User: How does this starting minibinder sit on its target, a Rhizobiaceae enzyme resembling the ribosomal protein S18 acetylase RimI?

Target: MTARPIQTGAPVAIEYLETYPNLIHVCASWSFGQWGCQSDGSYEQTTREFEAATKSSMPLTLIATQDGKPVGMITLGEHDFEGRPDLSPWLKSLYVHPFHRNKGIASLLIEGLEHEALRLGCKSLYLTTEDAKYLYEKSGWKEIDRVRTPYGEAALMKKVLPTIALA

Starting design: MSKAKKVFEELEKLDESYLLYPYVYEARKSLTKEERKELVRLLAKSPNPYLQEIAKNFAKVVKKE

This is the structural model for those sequences.
């Protein structure tokens, strides 16, 4: 049985970073370029964080690929927003290459991450977002607070994952 | 031609490549701070939105270091 995302052009696949270690530098560059440069982190530290990605536990990074090339990423992590260390786990590091945006890739990555969170036994997910609240609301996420992050004012959002009924 | 201009020309050849961020951060290691500033200016003038995004973010790195 095949899940069929809506695609334009070549199919987009969702894959584990763990199986493509030569793409760690791409993910680290995207993450540092978007967020790390605005905080006390370094490119080298960001690289080490992506090097830790697994399939079997957190942290877990998914890559969207098209024509064998990475076009986006997303991470499921134990920790993210320092203002709420009591919350776990987190959707973080969502990035889609600028030339591939508005084509449903972010939604595929979010869906893939939620599926992996369910597989790993998570009951809820958290994220912060500065300007994409509507994207997440359409997927059933709810704002539970507004917070200040190193990247600006953000919505803190939560999604309660569905209970899987076993037949 | 300056080192910054040579790096910029290589980035233009990569265009839409997912390699642009890794290339910039690796090339940064061989540039002086003034050459890094020149590269930011070149990237910022490009009509390519990915290079413009990189310029904004790289400027923060150059200023920080």
């Amino acid at each position: 049985m095949t899940a069929r995302p809506i695609q334009t052009g070549a199919p987009v696949a969702i894959e584990y970073l763990e199986t493509y270690p030569n793409l760690i530098h791409v993910c680290a560059s995207w993450s540092f370029g978007q967020w790390g440069c605005q905080s006390d982190g370094s490119y080298e530290q960001t690289t080490r964080e992506f090097e830790a990605a697994t399939k079997s536990s957190m942290p877990l990074t998914l890559i969207a690929t098209q024509d064998g090339k990475p076009v986006g990423m997303i991470t499921l992590g134990e920790h993210d927003f320092e203002g709420r260390p009591d919350l776990s786990p987190w959707l973080k590091s969502l990035y889609v290459h600028p030339f591939h945006r508005n084509k449903g890739i972010a939604s595929l990555l979010i869906e893939g991450l939620e599926h992996e969170a369910l597989r790993l036994g998570c009951k809820s997910l958290y994220l912060t977002t500065e300007d994409a609240k509507y994207l997440y609301e359409k997927s059933g996420w709810k704002e539970i607070d507004r917070v200040r992050t190193p990247y600006g004012e953000a919505a803190l959002m939560k999604k309660v994952l569905p209970t899987i009924a076993l037949a | 031609m300056s080192k910054a201009k040579k790096v910029f020309e290589e980035l233009e050849k990569l265009d839409e490549s997912y390699l642009l961020y890794p290339y910039v951060y690796e090339a940064r290691k061989s540039l002086t701070k003034e050459e890094r500033k020149e590269l930011v200016r070149l990237l910022a003038k490009s009509p390519n939105p990915y290079l413009q995004e990189i310029a904004k973010n790289f400027a923060k790195v150059v200023k920080k270091e």

Reply: The complexes discussed here are models, so every structure and outcome is predicted rather than measured. The binder mainly uses two helices. On helix 2, Y21, P22 and Y25 lie against a helical target surface that includes V26, S29, W30 and F32. On helix 4, P49 and Y50 meet the target's H97 to F99 loop, while E53 pairs with target R101. Binder Y18, in the loop before helix 2, rests on target V26, K69 and P70.

User: With that as the working design, what does the binder mutation K64E do?

Reply: It ranks about the same and is not kept. On helix 4, K64 hydrogen-bonds to the backbone of target S39 and G41, whereas glutamate finds no lasting partner. Those bonds appear dispensable.

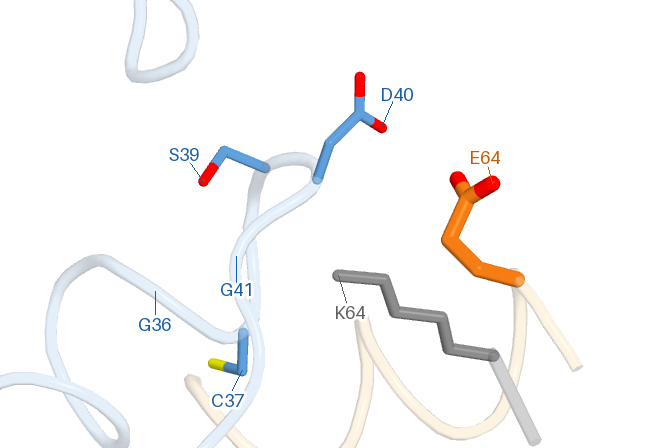
K64E near target S39 and G41, with the old side chain gray, the new one orange and target residues blue. Dashes in these pictures mark polar contacts in a single prediction; some don't hold up in repeat predictions, and the text doesn't count them.

User: What about E53K?

Reply: Predicted binding is far weaker. E53 forms a salt bridge with target R101, hydrogen-bonds to target Q34 and Y95, and lies against Y95 and P98. The lysine cannot be placed reliably, but a positive charge facing arginine would plausibly turn attraction into repulsion.

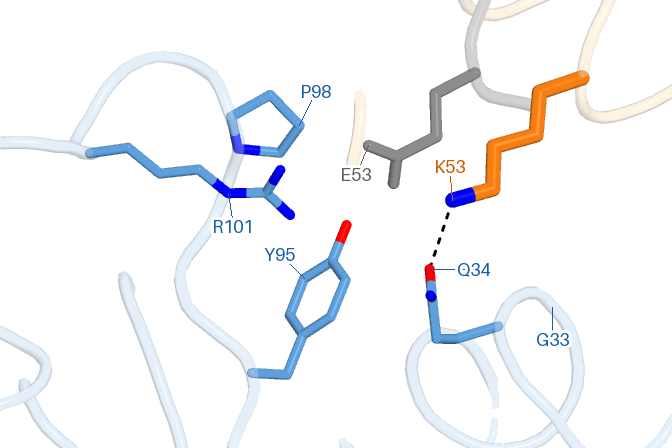
E53K beside target Q34, Y95 and R101.

User: And Y18Q/E53R?

Reply: This variant ranks worse. It removes both the ring that meets target V26, K69 and P70 and the acid that pairs with target R101. The placement of both new residues is uncertain, and their effects cannot be separated.

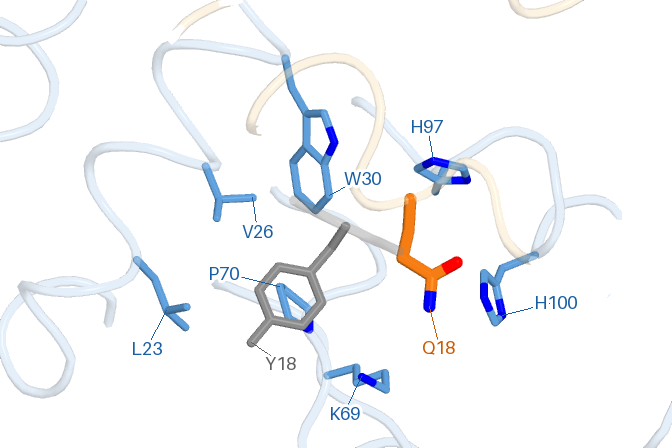
Y18Q near target V26, K69 and P70.

User: How does Y21W/Y25W fare?

Reply: It comes out far ahead in the prediction and becomes the working design. Y21 lies against target S29 and W30 and hydrogen-bonds to Q34, while W21 covers target G33 and C37. Y25 meets target S29, F32 and Y43, while W25 keeps F32 and adds C37. The broader rings probably suit this largely nonpolar patch, where glycine leaves room to approach the helix closely. Neither mutation can take the credit alone. Elsewhere, binder N48 gains contact with target F99, and binder K64 bonds to the backbone of target Q38.

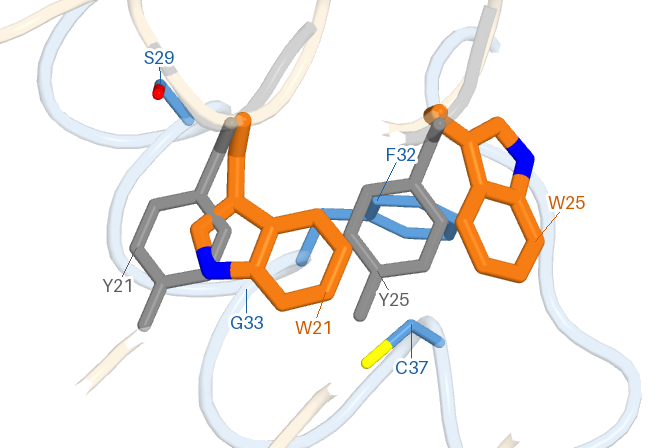
Y21W/Y25W near target F32, G33 and C37, with the old binder laid onto the new pose.

User: What happens with N48Y?

Reply: The modelled interaction gets weaker. N48, in the loop before helix 4, sits against target F99, and tyrosine fails to hold that contact. The larger ring may not fit this turn.

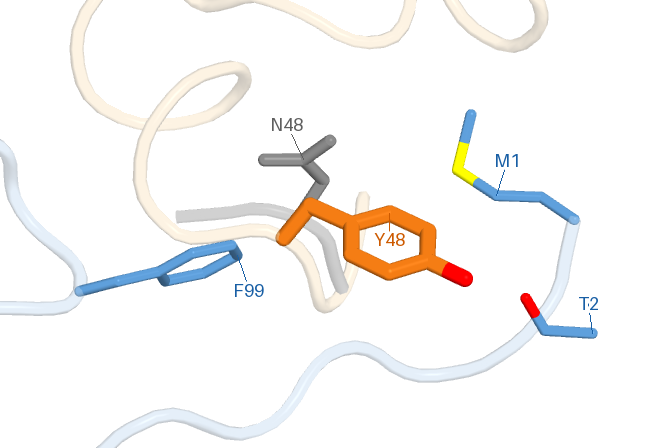
N48Y near target M1, T2 and F99.

User: And W21L?

Reply: It ranks far worse. Leucine touches target S29 in place of G33 and C37, and binder L19 loses target H25. Hydrophobicity alone seems insufficient at position 21 without tryptophan's reach and flat face.

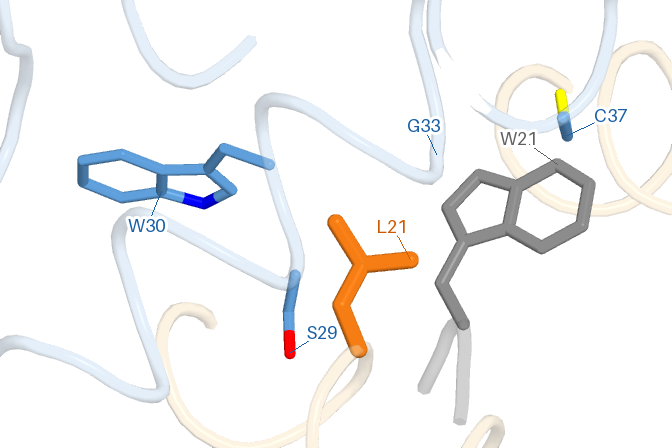
W21L beside target S29, G33 and C37.

User: What does E53D do?

Reply: Predicted binding is weaker. Aspartate keeps the salt bridge to target R101, the hydrogen bond to Y95 and the contact with P98, but no longer nestles against Y95. With the charge unchanged, glutamate's extra methylene probably provides the better fit.

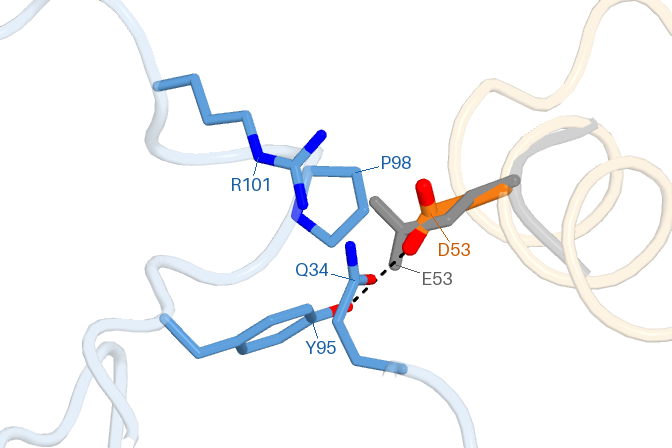
E53D beside target Y95, P98 and R101.

User: How about S17G?

Reply: The ranking is essentially unchanged, so serine stays. This loop residue only grazes target H97, and glycine only grazes target W30 and H97, so little seems to be at stake.

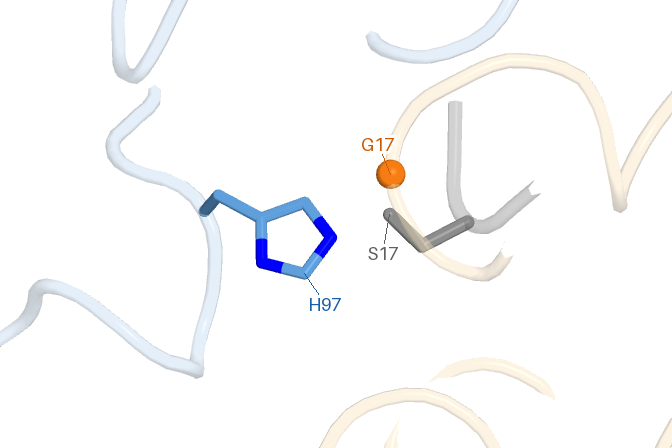
S17G near target H97.

User: What is the result for E53F?

Reply: It falls far behind in the prediction. Phenylalanine cannot reproduce the polar bonds to target Y95 and R101, and merely brushes target G33 and Q34. The binder also shifts, and its W21 loses target C37, suggesting that E53 helps position the wider interface.

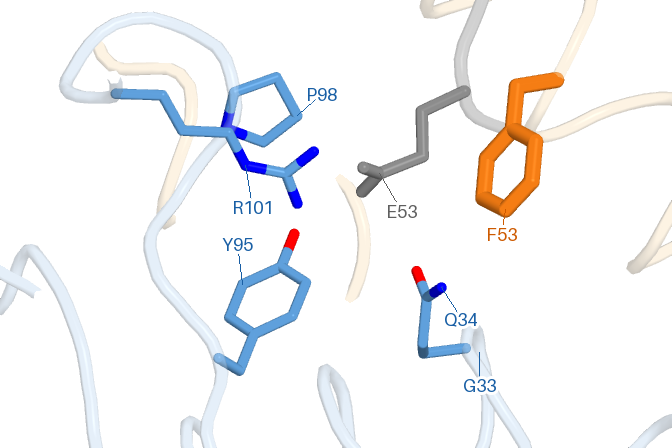
E53F among target G33, Q34, Y95 and R101.

User: And Y50M/K64F?

Reply: The pair comes out about level and is not carried forward. Methionine preserves Y50's contacts with target H97 and P98 and adds F99, while F64 gives up the bond to the backbone of target Q38. Position 50 apparently accepts another sizeable nonpolar side chain, although the two mutations could offset each other.

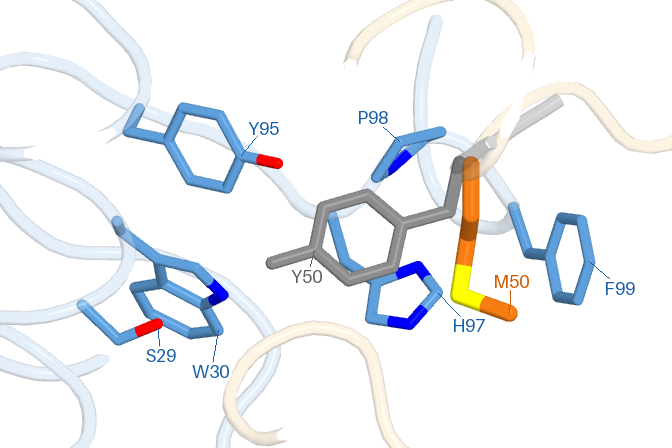
Y50M beside target H97, P98 and F99.

User: What about Y50G?

Reply: That variant ranks worse. Where tyrosine lies against target H97 and P98, glycine scarcely reaches P98 and F99. Lost packing is a likely cause, and glycine may also loosen helix 4.

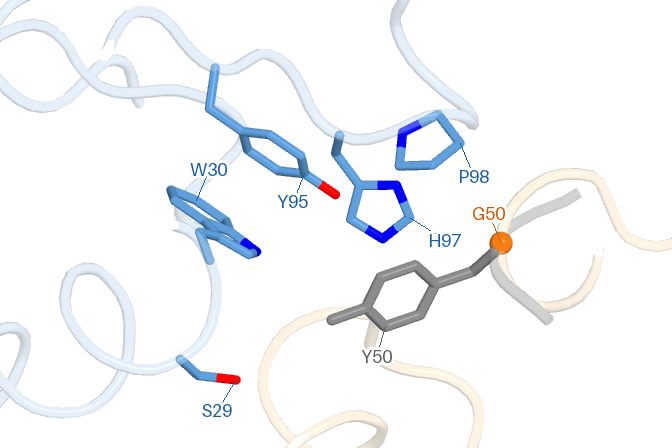
Y50G near target W30, H97 and P98.

User: How does L19D compare?

Reply: Predicted binding is stronger, and L19D joins the two tryptophans in the working design. In this loop, leucine simply rests on target H25. Aspartate keeps that contact, adds a hydrogen bond to H25 and reaches target V26, so a polar partner seems to suit the histidine. Neighbouring binder Y18 also rearranges, trading target V26 and a backbone bond to S29 for K69, F99 and a backbone bond to W30, which may contribute.

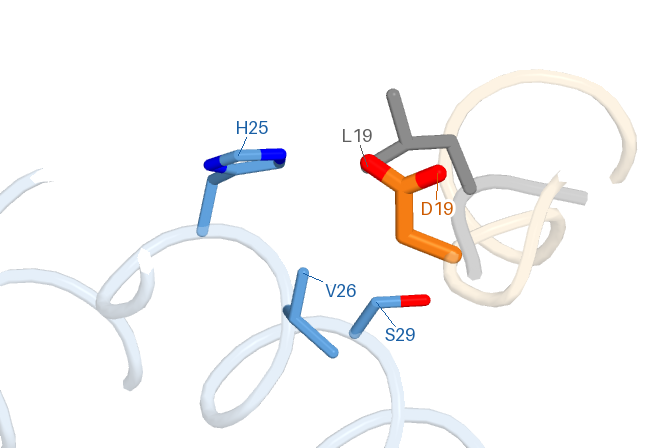
L19D beside target H25, V26 and S29.

User: What does W25M do?

Reply: The modelled interaction gets far weaker. Tryptophan spans target F32 and C37, whereas methionine reaches only F32. As at binder position 21, a broad ring seems necessary to cover this patch.

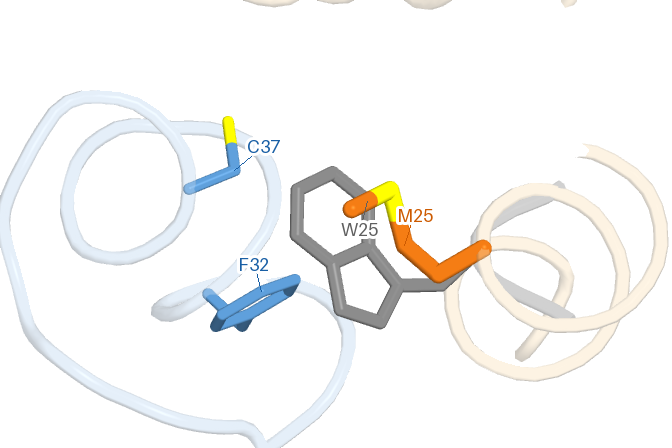
W25M beside target F32 and C37.

User: And S17E/L20M?

Reply: It comes out behind in the prediction. S17 has no persistent contact, while E17 hydrogen-bonds to target H97. On helix 2, M20 loses leucine's faint touch on target S29. Binder Y18 returns to target V26 and S29, giving up K69, H97 and its backbone bond to W30. That rearrangement may outweigh the new bond, though either mutation could be responsible.

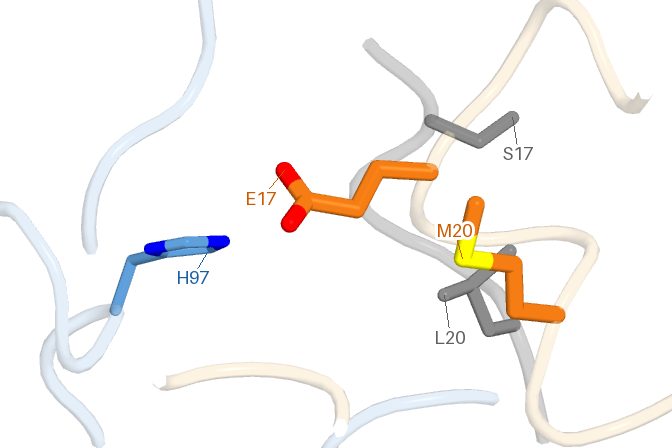
S17E/L20M with target H97.

User: How does E53M fare?

Reply: It ranks far worse. Methionine still lies against target Y95 and P98, but lacks the hydrogen bond to Y95 and the salt bridge to R101, and binder Y18 loses contacts too. Together, the substitutions at position 53 suggest that it needs both negative charge and sufficient length.

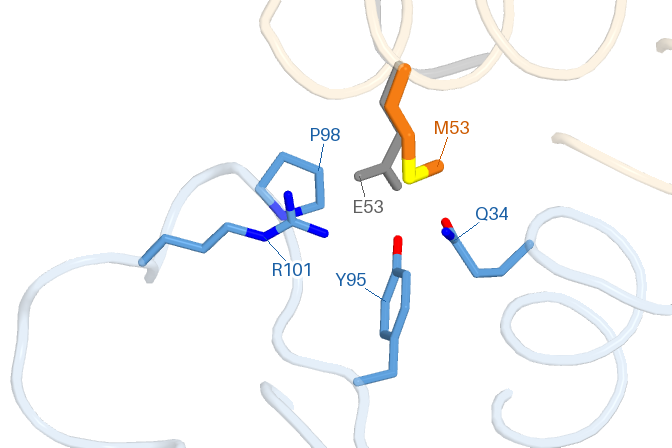
E53M beside target Y95, P98 and R101.

User: What about S17E/S30G?

Reply: Predicted binding is much the same, and the working design stays. Neither loop position 17 nor helix 2 position 30 engages the target consistently, before or after. E17 therefore does not always bond to target H97, nor does it always bring a penalty.

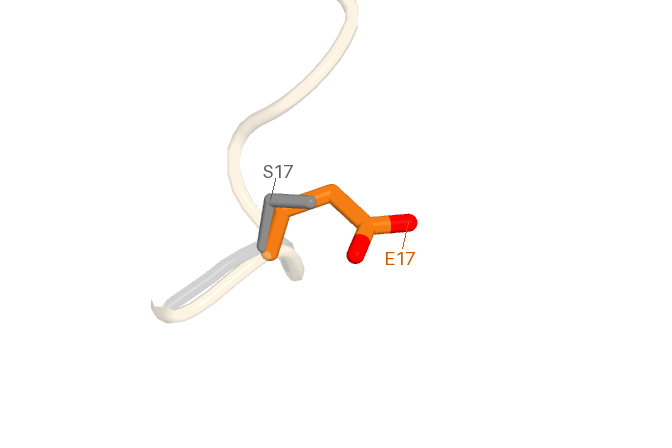
S17E, with no target residue close enough to be drawn.

User: And A44S?

Reply: It makes no appreciable difference to the ranking and is not adopted. This position is on helix 3, where neither alanine nor serine maintains contact with the target.

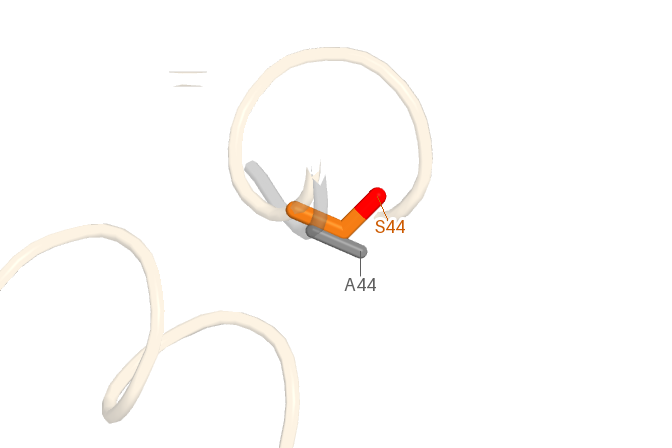
A44S, with no target residue near enough to show.

User: What happens with D19K/R41E?

Reply: Predicted binding is far weaker. Lysine loses aspartate's hydrogen bond to target H25 and its contacts with H25 and V26, while binder Y18 loses its backbone bond to target W30 and its hold on K69 and H97. Position 41, on helix 3, stays off the interface. That makes D19K the likelier cause, though R41E could affect the binder's own fold.

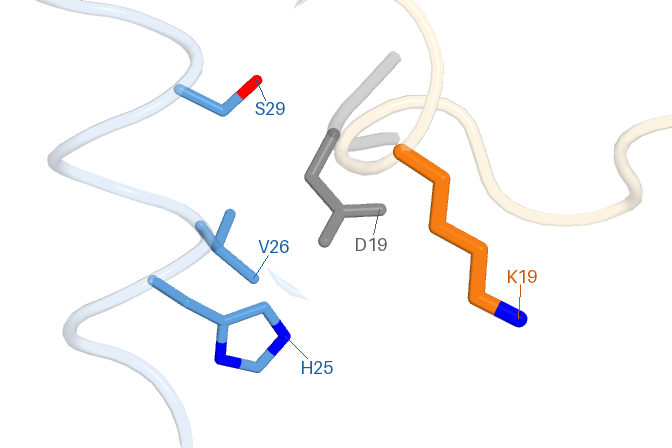
D19K near target H25, V26 and S29.

User: How about N48Y/K64R?

Reply: This variant ranks far worse. Arginine preserves lysine's bond to the backbone of target Q38, but Y48 again loses target F99. The binder shifts, and its Y18 comes away from target H97 and F99. N48Y is the likelier culprit, since it also ranks worse alone in an earlier working design, but K64R may share in the loss.

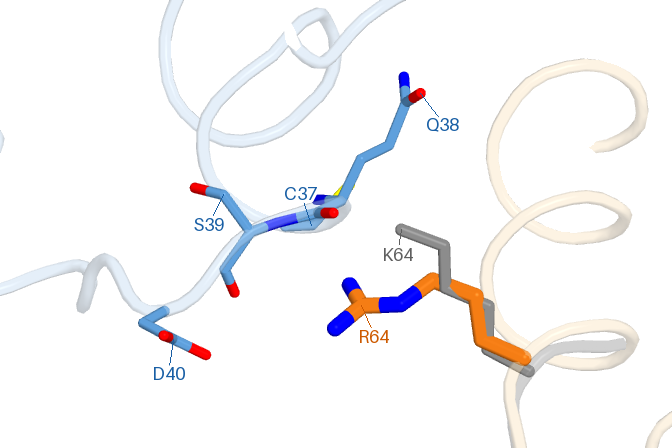
K64R beside target C37, Q38 and S39.

User: Which design ranks best overall?

Reply: The one carrying L19D/Y21W/Y25W. It ranks far better than the start, and its interface is predicted with confidence.

Final design: MSKAKKVFEELEKLDESYDLWPYVWEARKSLTKEERKELVRLLAKSPNPYLQEIAKNFAKVVKKE

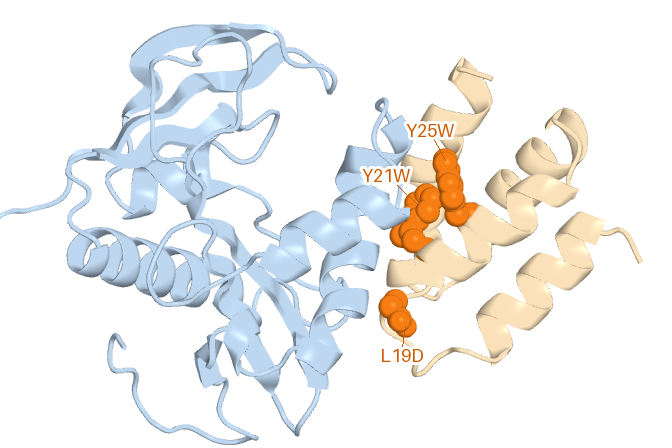
The whole final complex, with the target pale blue, the binder pale orange and the side chains that differ from the start as orange spheres.

User: What does this target want from a binder?

Reply: The predictions favor broad aromatic rings at binder positions 21 and 25, where tryptophans cover target F32, G33 and C37. They favor glutamate at 53, reaching target Y95 and R101, and aspartate at 19, bonding to target H25.

Around these, they favor a compact asparagine at 48 against target F99, and a substantial side chain at 50, tyrosine or possibly methionine, against target H97 and P98. Binder Y18 sits among target W30, K69, H97, F99 and H100. It looks worth preserving, although no variant changes it alone.

The changes to avoid, by these predictions, are replacing either tryptophan with a smaller nonaromatic residue, shortening E53 or changing its charge, putting tyrosine at 48 or glycine at 50, and probably placing a positive charge at 19. Binder positions 17, 30, 44 and 64 appear more tolerant, but no variant that changes them improves predicted binding.